# Design review: a minibinder against Acidilobus Nep1

The target is the ribosomal RNA small subunit methyltransferase Nep1 from Acidilobus.

Target sequence: METQKTLSSPLATSDDRGRVSESTDEEALPIAEDELMAKVTVVLLEAALELIPEQIAGHPQVVRTARRYGLRPGEMLLDAGIHWKAMRSLEAWWRRGRPDIVHLSLLNLLEKAPVREGLAEVFVHLQDGRVIAFSPGVRLPKNYDRFKGLMAQVLRVGRAPPEGEPLIWTAAKDLRGFLGNRGLILLSEDAEVEERPADIVREAYETGSAIGFGAFPRGPFSKDVLSLATKMVRIRGGEPLKAWDVACALSCALYDLAERLKG

Starting binder, 79 residues: SEDDEIMRALIQALAEMVENGDDDNERMIAIIRAMRENIGNSEFNDRADEVLFRIIQFGDKVSAELFQAIMEMFDKLDQ

Here is the predicted structure of the unmutated complex.
């Protein structure tokens, strides 16, 4: 139904404000006021996840493989490992049809304590603009073919399961509407500023900014995504990271953040 | 023909680099340029197309020079 809370303000316990905290008990606020647990929003940006486009639905490579599965092309995900010849006619084919990038990245973030316990939330921003949400309790198939079938259903129907309480659903029609007033910390290998994953997740937690990284194989971010970025950073660590490595680094940093919040 | 034998060997060398995760861009560019010079019959076009596609789609380190060399090779293969 209504999943209310995005990340909110940081903890508001006093410390160096003239040491008023020791001398004035009446200034103590209820601990839950502005100190409700904030969340870190993580978005897989421009994810290479889409149904087979109508433009290539009649291509022999598509028809043959769809028939093998007993499905229509529009019920299946575009997959560069299968549809490579058909894809050559598509605009910007080199960044499309990579559900494996999305799958591996999500497996590094979902089913982990930071997400299951509510510190972090994970979203997938599709190249068609939609933003897909994942329940903290979701269990993704580890089998790639089953993952593709699940996400094909989500892209067609807008949710999974198709009835009842959804575990995966469409949260927004575009990234701008999804972010609202929140900032976007864009992780890009092209950024001039370098930061550690721990600093990135702490900033997101403290400011309410979403953290976004590309879930496509190569190419630049779209102008729309770039226009929404309030900060661009490169992860400190040397060599360029694949999307699932970024997901892993963020997951590790979220574990560290969770430990610091406990005390 | 001799061009076909050379082309087949070049495609195989490139395919092996892809399978092994070898991302030596300079070597790949050299192989691709040799493929361009040895284009003969269309017998190998589908295999070359697939291997080049996989370098761009699945390669870990694809320089701008390698990307351009592959796109130029695609133009040649599509003729």
């Amino acid at each position: 139904m209504e999943t209310q809370k995005t990340l909110s303000s940081p903890l508001a316990t006093s410390d160096d404000r003239g040491r008023v905290s020791e001398s004035t008990d009446e200034e103590a606020l209820p601990i839950a006021e502005d100190e409700l647990m904030a969340k870190v929003t993580v978005v897989l940006l421009e994810a290479a996840l889409e149904l087979i486009p109508e433009q290539i639905a009649g291509h022999p490579q598509v028809v043959r493989t769809a028939r093998r599965y007993g499905l229509r092309p529009g019920e299946m995900l575009l997959d560069a490992g299968i549809h490579w010849k058909a894809m050559r006619s598509l605009e910007a084919w080199w960044r499309r049809g990579r559900p494996d990038i999305v799958h591996l990245s999500l497996l590094n973030l979902l089913e982990k304590a930071p997400v299951r316990e509510g510190l972090a939330e994970v979203f997938v921003h599709l190249q068609d603009g939609r933003v897909i949400a994942f329940s903290p309790g979701v269990r993704l198939p580890k089998n790639y073919d089953r993952f593709k079938g699940l996400m094909a259903q989500v892209l067609r129907v807008g949710r999974a399961p198709p009835e009842g309480e959804p575990l995966i659903w469409t949260a927004a029609k575009d990234l701008r509407g999804f972010l609202g007033n929140r900032g976007l910390i864009l992780l890009s290998e092209d950024a001039e500023v370098e930061e550690r994953p721990a600093d990135i997740v702490r900033e997101a937690y403290e400011t309410g900014s979403a953290i976004g990284f590309g879930a496509f194989p190569r190419g630049p971010f779209s102008k729309d995504v770039l226009s929404l970025a309030t900060k661009m950073v490169r992860i400190r660590g040397g060599e360029p990271l694949k999307a699932w490595d970024v997901a892993c680094a963020l997951s590790c940093a979220l574990y560290d953040l969770a430990e610091r919040l406990k005390g | 023909s001799e061009d076909d034998e050379i082309m087949r060997a070049l495609i195989q060398a490139l395919a092996e680099m892809v399978e092994n995760g070898d991302d030596d861009n300079e070597r790949m560019i050299a192989i691709i340029r040799a493929m361009r010079e040895n284009i003969g019959n269309s017998e190998f076009n589908d295999r070359a197309d697939e291997v080049l596609f996989r370098i761009i789609q699945f390669g870990d380190k694809v320089s701008a020079e390698l990307f351009q060399a592959i796109m130029e090779m695609f133009d040649k293969l599509d003729q």

Every structure and effect described here comes from comparing computed predictions, and none is measured.

## Round 1: F58N

In the F58N variant, predicted recognition of the target is poorer. Binder F58, in helix 3, rests against the target's loop residues A80 and R98, whereas the asparagine variant cannot be placed reliably on the target. A small polar amide probably offers too little surface to replace a ring lying along an alanine and the long side chain of an arginine. The starting binder remains the working design.

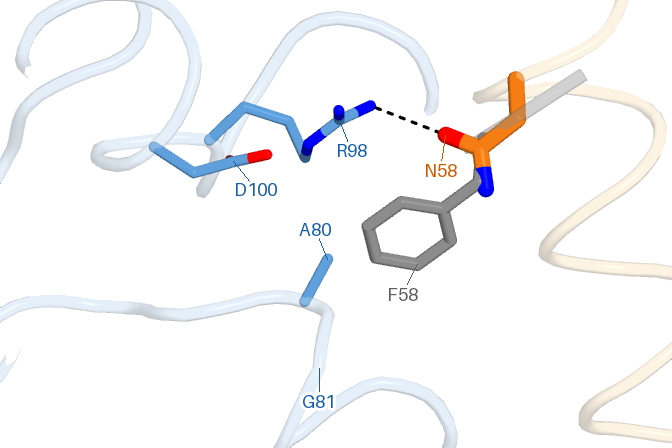
F58N near target A80, G81, R98 and D100, with the old side chain in gray, the new one in orange and target residues in blue. The close-ups each come from a single predicted structure, whose polar contacts are dashed; only those that persist from model to model count as bonds in the text.

## Round 2: F53H

With F53H in place, predicted binding falls sharply. Binder F53 projects from helix 3 into a patch formed by target A80, W84, M87, R88 and W93. Histidine is also aromatic, but it is smaller and more polar, and the variant has no dependable bound arrangement. The likely reason is that a site lined with tryptophan and methionine suits a fully nonpolar ring. F53 stays.

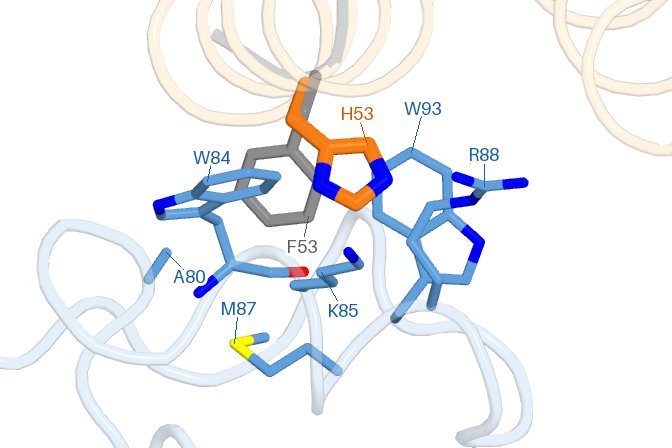
F53H, overlaid on the earlier design's pose, among target A80, W84, K85, M87, R88 and W93.

## Round 3: G59A

Consider G59A, which is predicted to improve binding. Binder position 59 lies in the loop after helix 3, and its backbone hydrogen-bonds to target R218 with either residue. No new contact accounts for the gain. Alanine allows fewer backbone conformations than glycine, so it may steady the loop in a useful shape. G59A enters the working design.

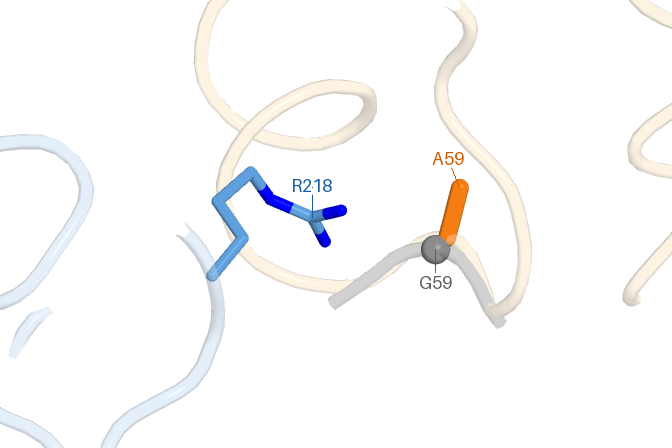
G59A beside target R218.

## Round 4: E50K

The binder bearing E50K is predicted to underperform the working design by a wide margin. Binder E50, in helix 3, lies against target W84, and the lysine variant yields no trustworthy complex. The contact alone does not explain this, since both side chains have methylene groups that can cover a tryptophan. Added positive charge near a target surface rich in arginine and lysine may be unwelcome in this sequence context. The replacement is set aside.

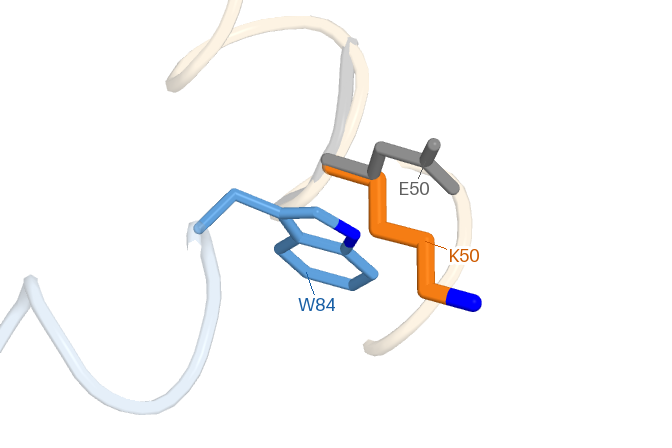
E50K, overlaid on the earlier design's pose, next to target W84.

## Round 5: D49N+E50D

The modelled grip of the D49N+E50D variant on the target loosens greatly. In the working design, binder D49 leans against target R88 and forms a salt bridge with it, while binder E50 covers target W84. Asparagine removes the charge at 49 and aspartate shortens the reach at 50. The variant's position on the target is uncertain, and the loss cannot be assigned to either replacement. Neither is kept.

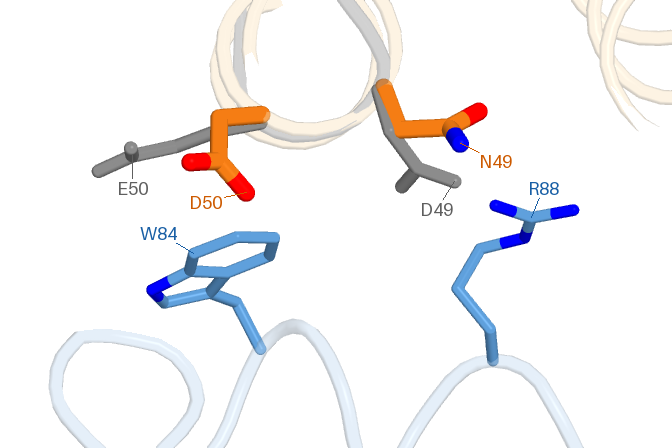
D49N+E50D, overlaid on the earlier design's pose, with target W84 and R88.

## Round 6: N45A+F58Y+M71Q

In a word, the prediction for N45A+F58Y+M71Q is better. Binder Y58 keeps a ring against target R98 and, in place of the old contact with A80, hydrogen-bonds to the backbone of target G81. Binder position 45, in helix 3, has no lasting contact before or after. In helix 4, binder M71 grazes target W93 and W94, and Q71 grazes only W93. Binder D60 also stops resting against target K242.

The tyrosine's hydrogen bond is a plausible source of the gain, although no variant tests that replacement alone. All three are carried forward.

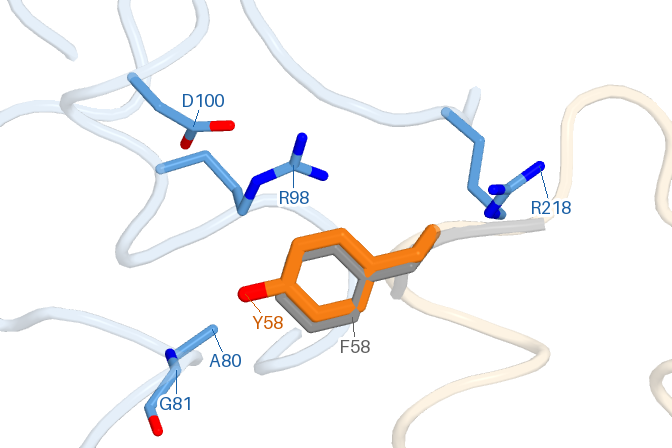
F58Y with target A80, G81, R98, D100 and R218.

## Round 7: D49K

In the D49K variant, predicted recognition of the target is essentially intact. Binder D49 touches target W84 and forms a salt bridge with R88, whereas K49 only brushes them. That even a charge reversal is tolerated suggests the bridge contributes little here, perhaps because water competes for it or because binder D78 also pairs with target R88. It also casts doubt on lost charge at 49 as the sole explanation for round 5. With nothing gained, the working design keeps D49.

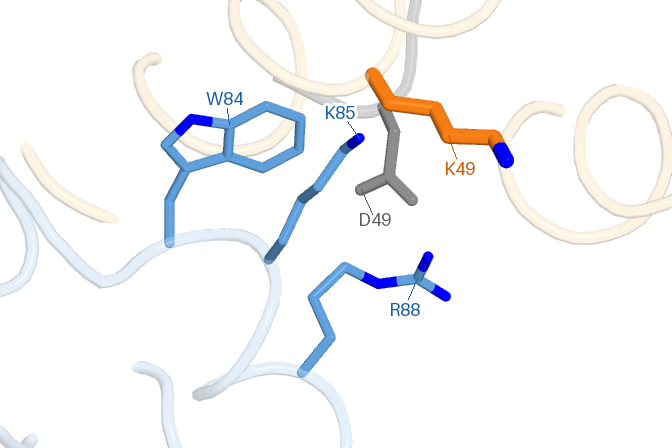
D49K near target W84, K85 and R88.

## Round 8: F53W

With F53W in place, expected binding drops steeply. Binder F53 is surrounded by target A80, W84, M87, R88 and W93, and no convincing complex emerges with tryptophan there. The larger indole probably overfills the space. Taken with the histidine result, this suggests that the site selects for size and shape as well as nonpolar character, and that being aromatic is not enough. F53 is retained.

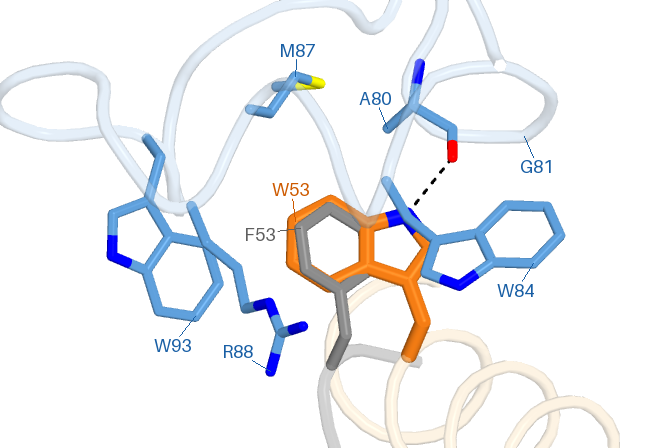
F53W among target A80, G81, W84, M87, R88 and W93.

## Round 9: Y58L+A59I

Consider Y58L+A59I, which worsens predicted binding severely. The variant has no reliable placement, so its contacts are unknown. Leucine lacks both the flat ring that binder Y58 lays against target R98 and the hydroxyl available to bond with target G81. Isoleucine puts a bulky, beta-branched side chain at binder position 59, where it could distort the backbone that bonds to target R218. Either or both may be responsible, and both are dropped.

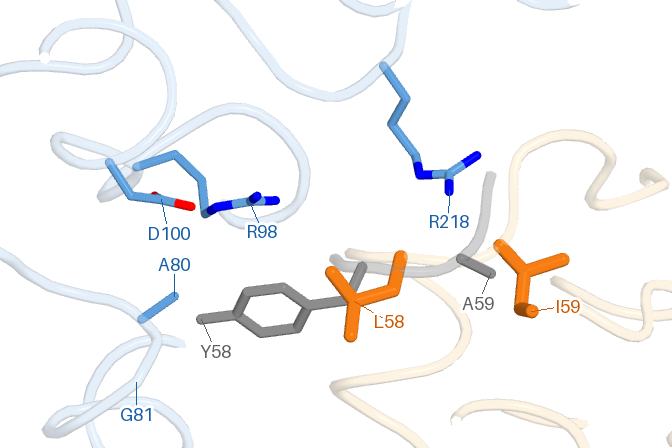
Y58L+A59I with target A80, G81, R98, D100 and R218.

## Round 10: D49W+E50F+Q57E

The binder bearing D49W+E50F+Q57E is computed to do far worse than the working design. Binder Q57, in helix 3, sits against target A80, W94 and R98. It hydrogen-bonds to the backbones of target W93 and R96, and its own backbone bonds to R98. Glutamate would bring a charge into this close-fitting site, which may be costly to shield from water despite the nearby arginines.

Large rings at binder positions 49 and 50 could also crowd target W84, and the bridge from 49 to target R88 becomes impossible. No credible complex is available to separate these explanations. The working design is unchanged.

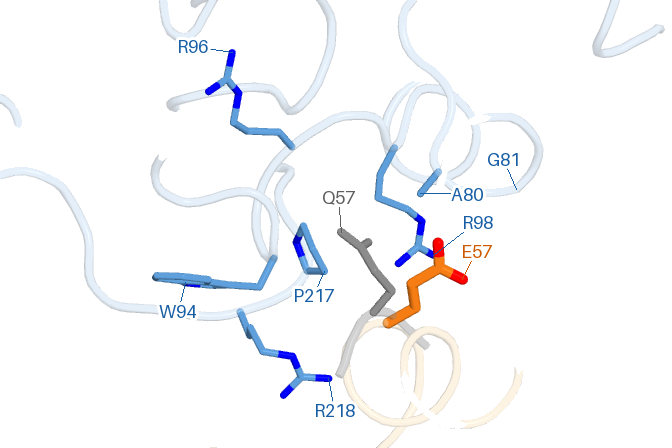
Q57E among target A80, G81, W94, R96, R98, P217 and R218.

## Round 11: F53M+K61R+F74W

The predicted grip of the F53M+K61R+F74W variant loosens drastically, and its placement on the target is unresolved. Methionine substitutes a flexible chain for the rigid ring of binder F53. Tryptophan enlarges binder F74, in helix 4, which shares target R88 and W93 with F53. Binder K61, in the loop, has no persistent target contact to lose. The result fits the sensitivity already seen at 53, but crowding at 74 could explain it too. None of the three is kept.

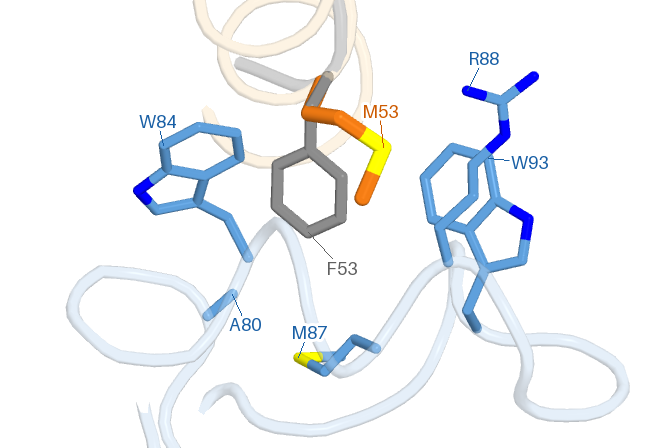
F53M among target A80, W84, M87, R88 and W93.

## Round 12: V62M+D78K

Summed up in a word, V62M+D78K is worse for predicted binding. Binder loop position 62 rests against target R218 as either valine or methionine, and binder D60 regains close contact with target K242. In helix 4, however, binder D78 gives up its salt bridge with target R88, and K78 finds no regular partner. Trading that attraction for a like charge is the more obvious cause, though it is not isolated. V62 and D78 stay.

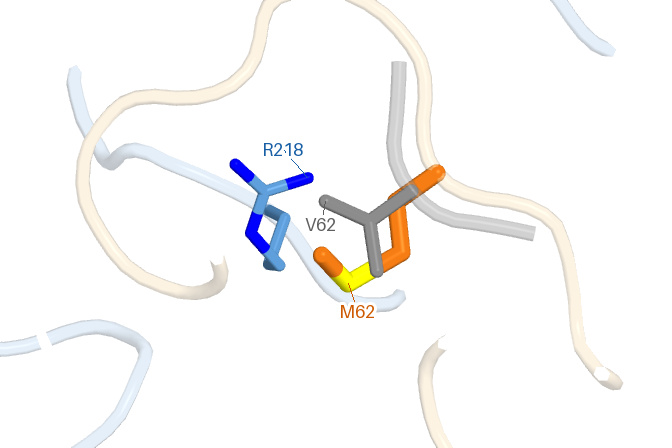
V62M beside target R218.

## Round 13: I56V+Q57M

In the I56V+Q57M variant, modelled recognition of the target is better. Binder V56, in helix 3, loses isoleucine's contact with target W94 but keeps W93 and the backbone hydrogen bond to R218. Binder M57 gives up glutamine's hydrogen bonds to the backbones of target W93 and R96. It keeps the backbone bond to R98, still lies against A80, W94 and R98, and now also nestles against W93 and P217.

Nonpolar contact with tryptophan and proline appears able to compensate for the lost hydrogen bonds, and the smaller valine may make room for it. The credit belongs to the pair, and both join the working design.

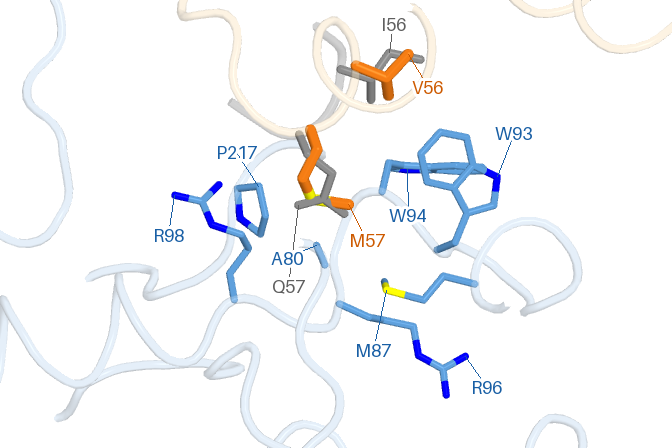
I56V+Q57M with target A80, M87, W93, W94, R96, R98 and P217.

## Round 14: F67N+D78E

With F67N+D78E in place, predicted binding falls. Binder F67, in helix 4, lies against target W94, while N67 makes no sustained contact. Binder E78 preserves the salt bridge with target R88. Elsewhere, binder D49 loses a salt bridge with target K85 and its close fit against R88. Removing the ring from W94 is the likelier cause, but the longer acid at 78 may also disturb the arrangement around R88. Both replacements are discarded.

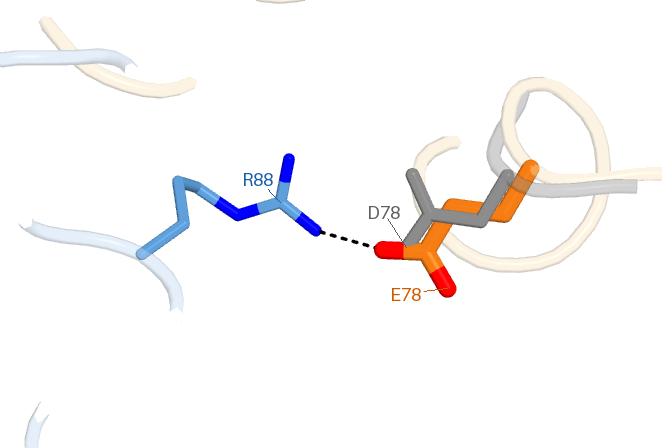
D78E beside target R88.

## Round 15: A9E+E50K+R54D

Consider A9E+E50K+R54D, which improves predicted binding. Binder K50 lies against target W84 just as E50 does. Binder positions 9, in helix 1, and 54, in helix 3, have no consistent target contact before or after, and binder D49 loses its bridge with target K85. The contacts therefore do not explain the gain.

E50K alone is strongly unfavorable in the round 4 prediction, so context evidently matters. Positions 50 and 54 are one helical turn apart, and reversing both charges preserves a possible ion pair, whereas E50K alone puts lysine beside arginine. The three replacements also make the binder more negative overall, which may suit this basic site. These are inferences, and the other replacements adopted since round 4 could matter too. All three are kept.

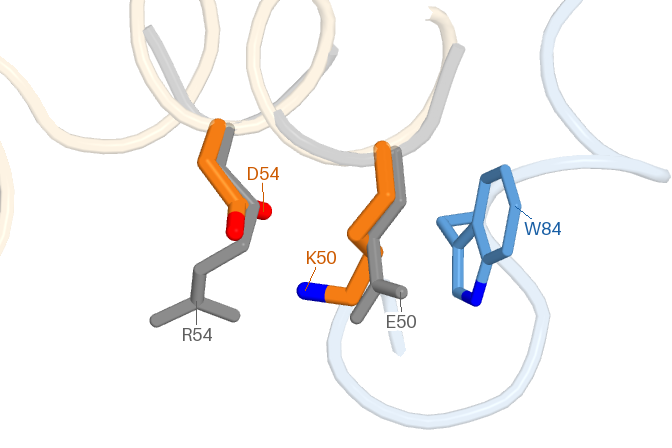
E50K+R54D near target W84.

## The resulting design

The best design overall carries A9E+N45A+E50K+R54D+I56V+Q57M+F58Y+G59A+M71Q. It is predicted to bind far better than the starting binder, and its interface is modelled with confidence.

Final sequence: SEDDEIMRELIQALAEMVENGDDDNERMIAIIRAMRENIGNSEFADRADKVLFDIVMYADKVSAELFQAIQEMFDKLDQ

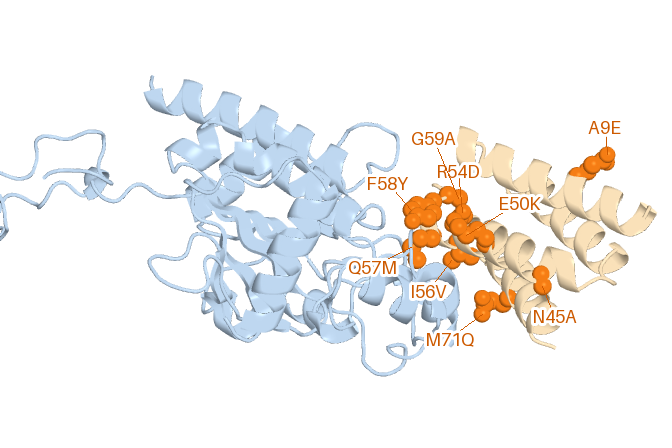
The whole final complex, with the target in pale blue, the binder in pale orange and side chains that differ from the start as orange spheres.

## What this target wants

The predictions favor a nonpolar center built on binder helix 3. Phenylalanine at 53 fits among target A80, W84, M87, R88 and W93, and every variant that replaces it fares much worse. Valine at 56 with methionine at 57 suits the neighboring surface around target W93, W94 and P217. Position 58 appears to need an aromatic ring against target R98. Tyrosine serves well, although its hydrogen bond to target G81 is absent from the final model. From helix 4, binder F67 and F74 cover target W94 and W93 and are worth keeping, though neither is tested alone.

In the binder's loop, alanine is preferred to glycine at 59. The backbones of binder 56 and 59 hold target R218, with binder V62 alongside. Around the center, binder D46, D49, D60 and D78 pair with target K85, R88, K242 and R88 respectively. The acid at 49 looks dispensable, while the one at 78 seems safer to retain. Binder position 50 covers target W84 with a long side chain, and its charge is best chosen together with that of 54.

The predictions argue against histidine or tryptophan at binder position 53, asparagine at 58, and lysine at 50 without compensating changes. On the weaker evidence of combined replacements, they also discourage a charge at 57, leucine at 58, bulk at 49, 50, 59 or 74, loss of the ring at 67 and a positive charge at 78.